Biochemist: The target is D-aminoacyl-tRNA deacylase from Acaryochloris marina, and the site is a mostly helical surface with adjoining loops. The binder is a nanobody, numbered sequentially along its chain.

Target sequence: MRIILQRVNESRVEVAGQIIGRIEKGLNLLVGITPSDTDQEVAWMARKCLELRIFPDQSGKLSQSVQDIEGGLLVISQFTLYGDCRKGRRPSFDKAAPGAMAEQIYEQFVTKLRASGLQVETGQFGAMMNVYIENDGPVTLILEREAESER

Starting nanobody: EVQVVESGGGLVQPGGSLRLSCAASGFAISDTRYTLGWYRQAPGNQHERVAIISTKGKIRYPDSVKGRFTISRDNAKNTGYLQMNSLKSEDTAVYYCATAYLEPGSVPEIYWGQGTQVTVSS

Structural biologist: Every structure and binding outcome here is predicted, with nothing measured. Each mutant is compared with the best design so far, the reference.

Biochemist: In CDR3, S106 grazes target R47 and E51. Any binding penalty from S to V at position 106?

Structural biologist: Yes, a large predicted penalty. The mutant has no reliable pose, so contacts cannot explain why.

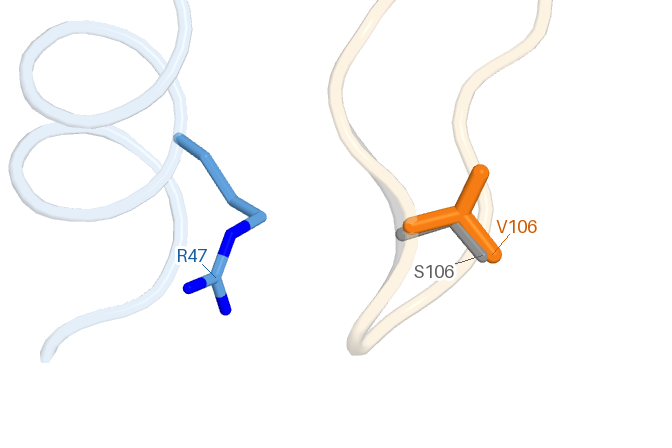
S to V at position 106 beside target R47, with the old side chain gray, the new orange and target residues blue. Here and below, any dashes link polar atoms that lie close in one sampled model; the description keeps to bonds found in a majority of the models.

Biochemist: Nearby, P108 rests on target R47. Is P to M at position 108 beneficial?

Structural biologist: Yes, predicted binding improves greatly, and this becomes the reference. M108 packs against target L50, K112 and A115, while binder V107 leaves target A43. The longer, flexible side chain plausibly reaches nonpolar surface that proline cannot.

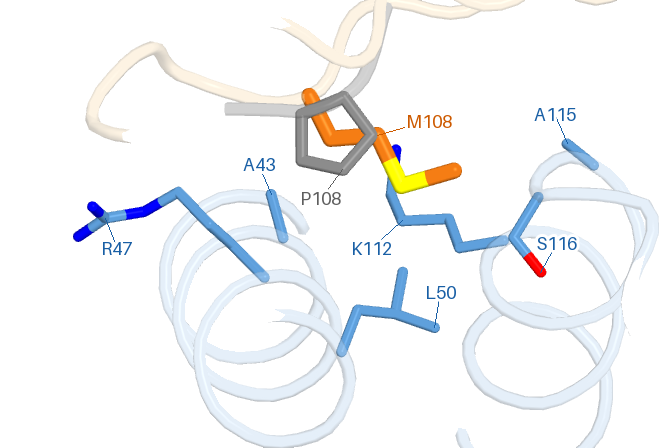
P to M at position 108, with target R47, L50, K112 and A115.

Biochemist: In CDR2, S54 lies against target G117. Claim: S to R at position 54 makes a better binder. Agree or disagree?

Structural biologist: Disagree; it is predicted to bind worse. Arginine hydrogen-bonds to the backbone of target Q67 and S116, but binder K56 loses its bond to target D68, and binder T35 and R49 lose some packing. The added bulk may unsettle its neighbours.

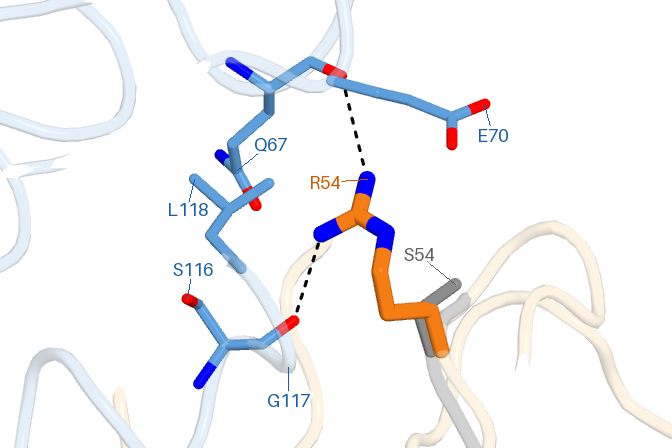
S to R at position 54, with target Q67, S116, G117 and L118.

Biochemist: R60, also in CDR2, hydrogen-bonds to the target's G117 backbone and touches its L118 and Q119. How does R to Y at position 60 rank?

Structural biologist: Below the reference in predicted binding. Tyrosine only brushes target E70 and G117, and a new salt bridge from binder K58 to target E70 apparently cannot compensate. Arginine's long reach to a backbone carbonyl probably matters.

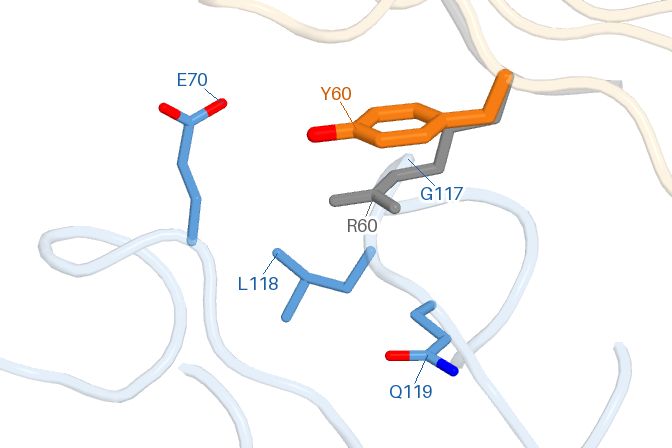
R to Y at position 60, with target E70, G117, L118 and Q119.

Biochemist: In CDR1, T35 bonds to the target's A115 backbone and touches its S116. Is the target held less tightly after T to L at position 35, plus R to F at position 60, the partner of target G117?

Structural biologist: Yes, far less tightly by prediction, with no dependable pose. Neither new side chain can hydrogen-bond, a possible cause, but their effects cannot be separated.

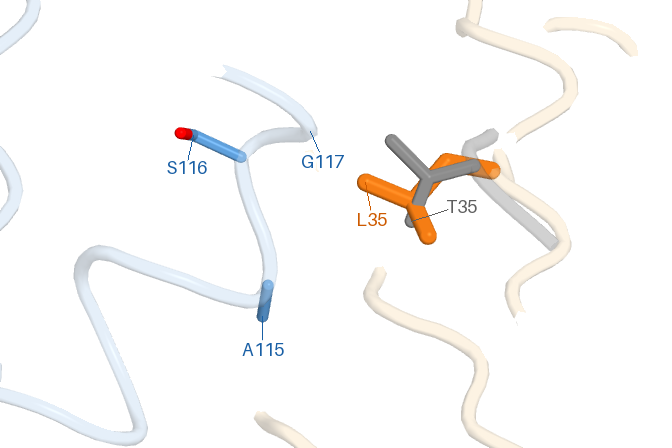
T to L at position 35, with target A115, S116 and G117.

Biochemist: I52 in CDR2 sits against target G117. Is the binder improved by I to L at position 52?

Structural biologist: It appears not; modelled binding worsens sharply, and the pose is uncertain. Leucine is similarly hydrophobic but branches differently, which suggests that shape matters against this glycine.

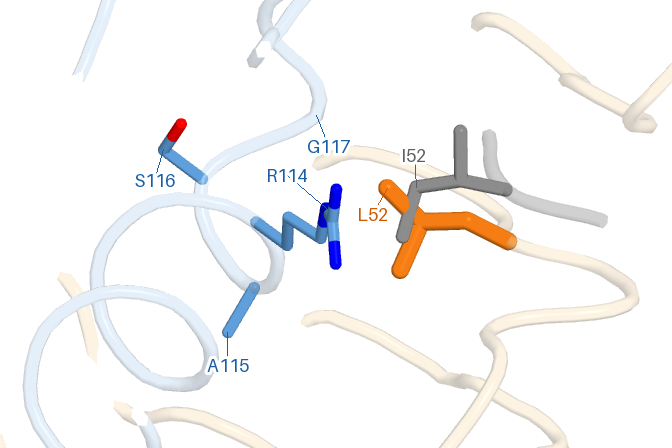
I to L at position 52, with target R114 through G117.

Biochemist: Binder M108 contacts target L50, K112 and A115. Any penalty from M to W at position 108?

Structural biologist: Probably, though the prediction leaves some doubt. Tryptophan touches target R47, L50, K112 and S116, but binder Q46 and G105 lose hydrogen bonds and binder A100 leaves target A115. The rigid ring may shift the nanobody.

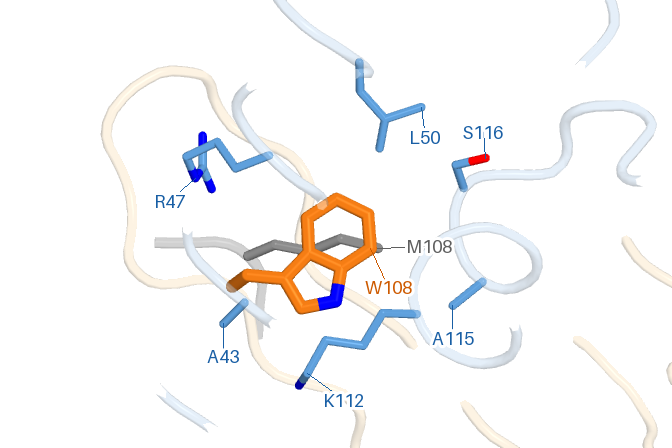
M to W at position 108, with target R47, L50, K112 and S116.

Biochemist: Binder I52 covers target G117, and the backbone of G105 in CDR3 bonds to target E51. Can I to H at position 52 with G to E at position 105 be regarded as beneficial?

Structural biologist: No, the pair is predicted to be highly detrimental. H52 bonds to the target's A115 backbone, which binder T35 releases. E105 keeps the backbone bond but brings negative charge near target E51. Rearrangement, repulsion or both could be responsible.

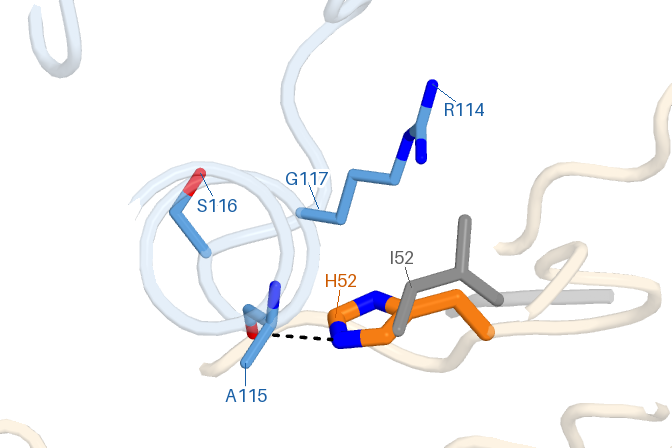
I to H at position 52, with target R114 through G117.

Biochemist: L102 in CDR3 leans on target S116, beside binder I52's contact with target G117. Claim: I to H at position 52 with L to E at position 102 improves binding. Agree?

Structural biologist: Disagree; computed binding is far worse, and no trustworthy pose emerges. Making both hydrophobic side chains polar may be costly, though neither mutation is isolated.

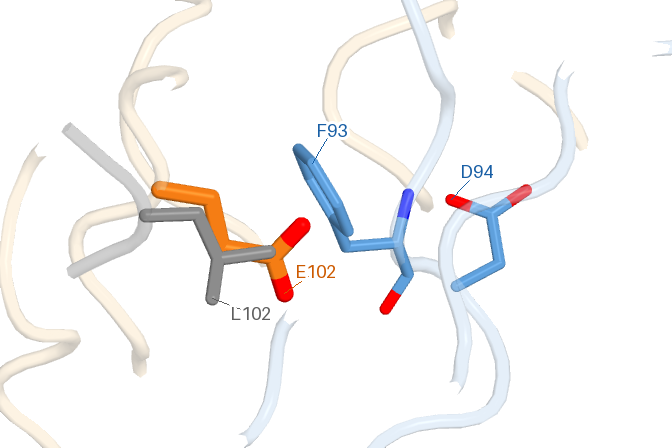
L to E at position 102, with the old binder laid onto the new pose near target F93 and D94.

Biochemist: Binder S106 just skims target R47. Where does S to E at position 106 rank?

Structural biologist: Level with the reference in the predictions, so it is not kept. Glutamate only grazes target R47 and E51, forming no salt bridge. Binder K56 and G105 gain hydrogen bonds while Q46 loses its own, perhaps evening things out.

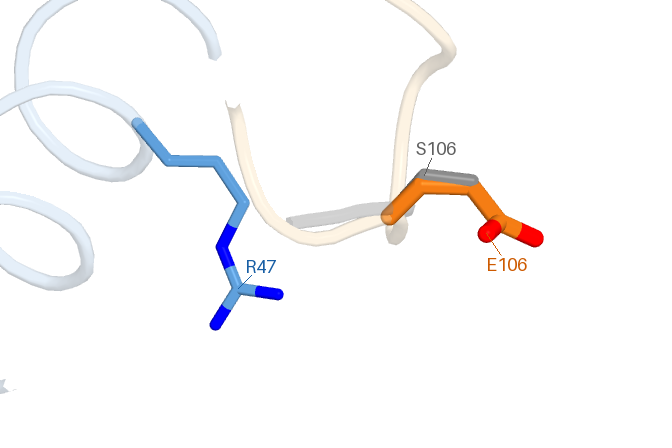
S to E at position 106, with target R47.

Biochemist: Binder S54 meets target G117, and binder S106 brushes target R47. Is binding looser after S to Q at both positions 54 and 106?

Structural biologist: Yes, it is predicted to be much looser. Q54 still touches target G117 and Q106's backbone bonds to target R47, but framework Q46 loses target E107 altogether. The nanobody may sit differently, through either mutation or both.

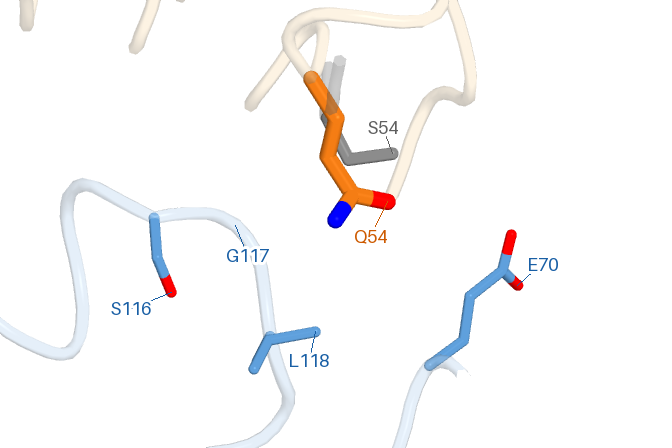
S to Q at position 54, with target E70, S116, G117 and L118.

Biochemist: Binder L102 rests on target S116. Does L to S at position 102 improve things?

Structural biologist: It appears not; predicted binding worsens. Serine gives up that contact and scarcely reaches target R47, while binder M108 rearranges. Leucine's nonpolar bulk probably helps seat CDR3.

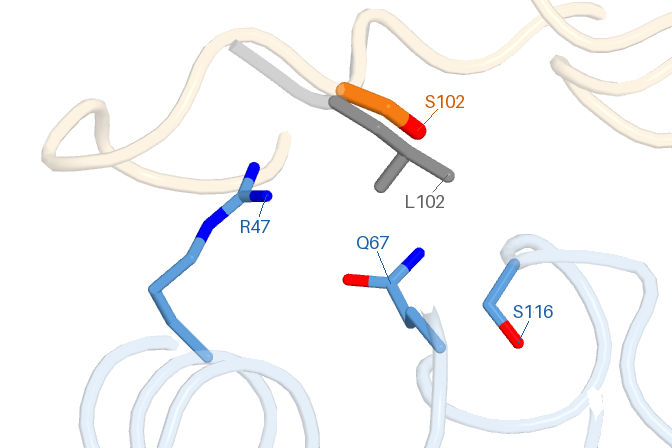
L to S at position 102, with target R47, Q67 and S116.

Biochemist: Binder S106 still lightly touches target R47. With M108 in the binder, any penalty from S to V at position 106?

Structural biologist: None; it's a slight predicted bonus, and this becomes the reference. Valine only skims target R47 and E51, but binder G105 gains a backbone bond to that arginine. The same mutation fares badly alongside P108, so its effect likely depends on how the loop sits.

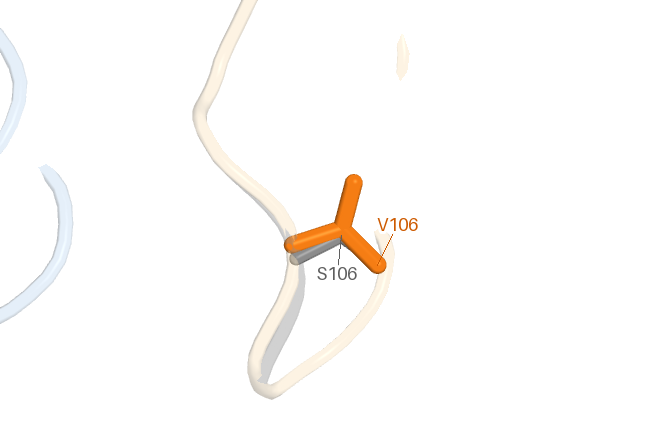
S to V at position 106, with no target residue close enough to draw.

Biochemist: In CDR3, P104 grazes target E51, and M108 now contacts target K112, A115 and S116. Is P to G at position 104 with M to E at position 108 beneficial?

Structural biologist: Yes, predicted binding improves, and both mutations join the reference. G104 makes no stable contact, and E108 merely brushes target R47. Binder G105 moves its backbone bond from target R47 to Q67, binder K56 also bonds to that glutamine, and binder T35 lets go. Binder V107 now covers methionine's former patch. Glycine's flexibility may let the loop resettle, but neither mutation can take the credit alone.

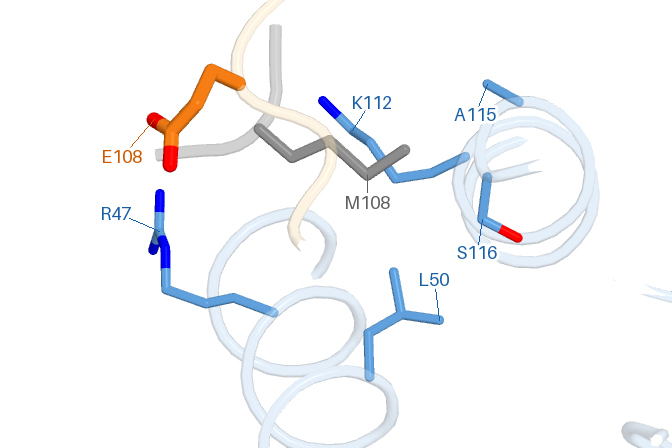
M to E at position 108, with target R47, K112, A115 and S116.

Biochemist: T32 in CDR1 has no lasting target contact. Claim: T to S at position 32 makes a better binder. Agree?

Structural biologist: Disagree; predicted binding is about equal, and the reference stays. Serine makes no lasting contact either, so the missing methyl probably matters little.

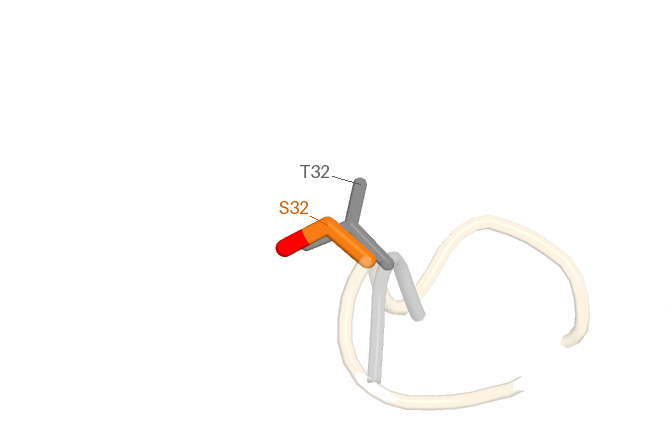
T to S at position 32, with no target residue close enough to draw.

Biochemist: Binder G105 bonds through its backbone to target Q67. How does G to H at position 105 rank?

Structural biologist: Far below the reference in predicted binding. Histidine hydrogen-bonds to target Q67 and D68, but binder S54, K56 and R60 lose contacts with target G117, D68 and Q119, respectively. A side chain here may pry CDR2 out of place.

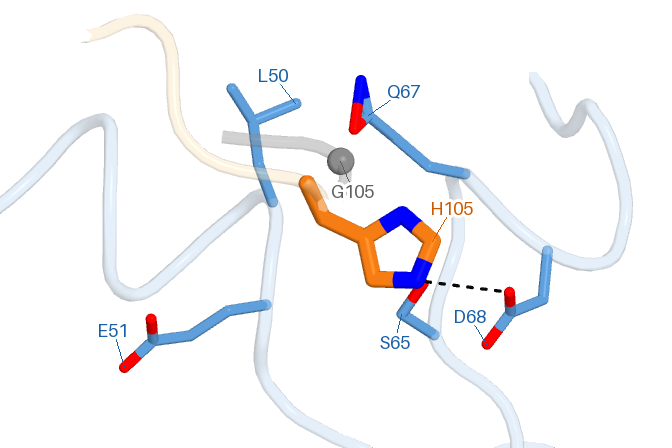
G to H at position 105, with target E51, Q67 and D68.

Biochemist: Which design is best overall?

Structural biologist: The one with P to G at position 104, S to V at position 106 and P to E at position 108. It is predicted to bind far better than the start, with a confidently modelled interface.

Its sequence: EVQVVESGGGLVQPGGSLRLSCAASGFAISDTRYTLGWYRQAPGNQHERVAIISTKGKIRYPDSVKGRFTISRDNAKNTGYLQMNSLKSEDTAVYYCATAYLEGGVVEEIYWGQGTQVTVSS

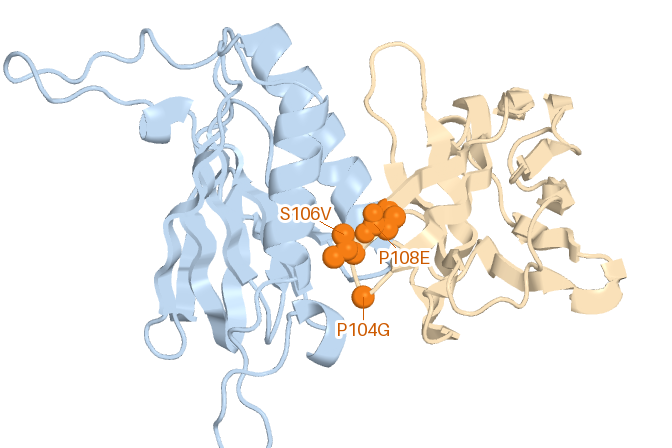
The final complex, with the target pale blue, the binder pale orange and side chains that differ from the start as orange spheres.

Biochemist: So what does this target want from a binder?

Structural biologist: The predictions favor close packing and hydrogen bonds to backbone along target R114 to Q119. On the binder, that means long donors at R49 and R60, isoleucine at 52, a small residue at 54, and nonpolar side chains at A100, L102, V107 and I110. Binder K56 reaches the backbone of target Q67 and D68, while framework Q46 and W112 rest on target E107 and T111.

In CDR3 they favor glycine at 105 and, depending on the surrounding loop, valine at 106. Position 108 does well with methionine, or with glutamate alongside G104, and probably less well with tryptophan. They disfavor bulk at 54 or 105, aromatics at 60, a small polar residue at 102 and even a conservative swap at 52, and they often penalize new hydrogen bonds that come at the expense of existing contacts.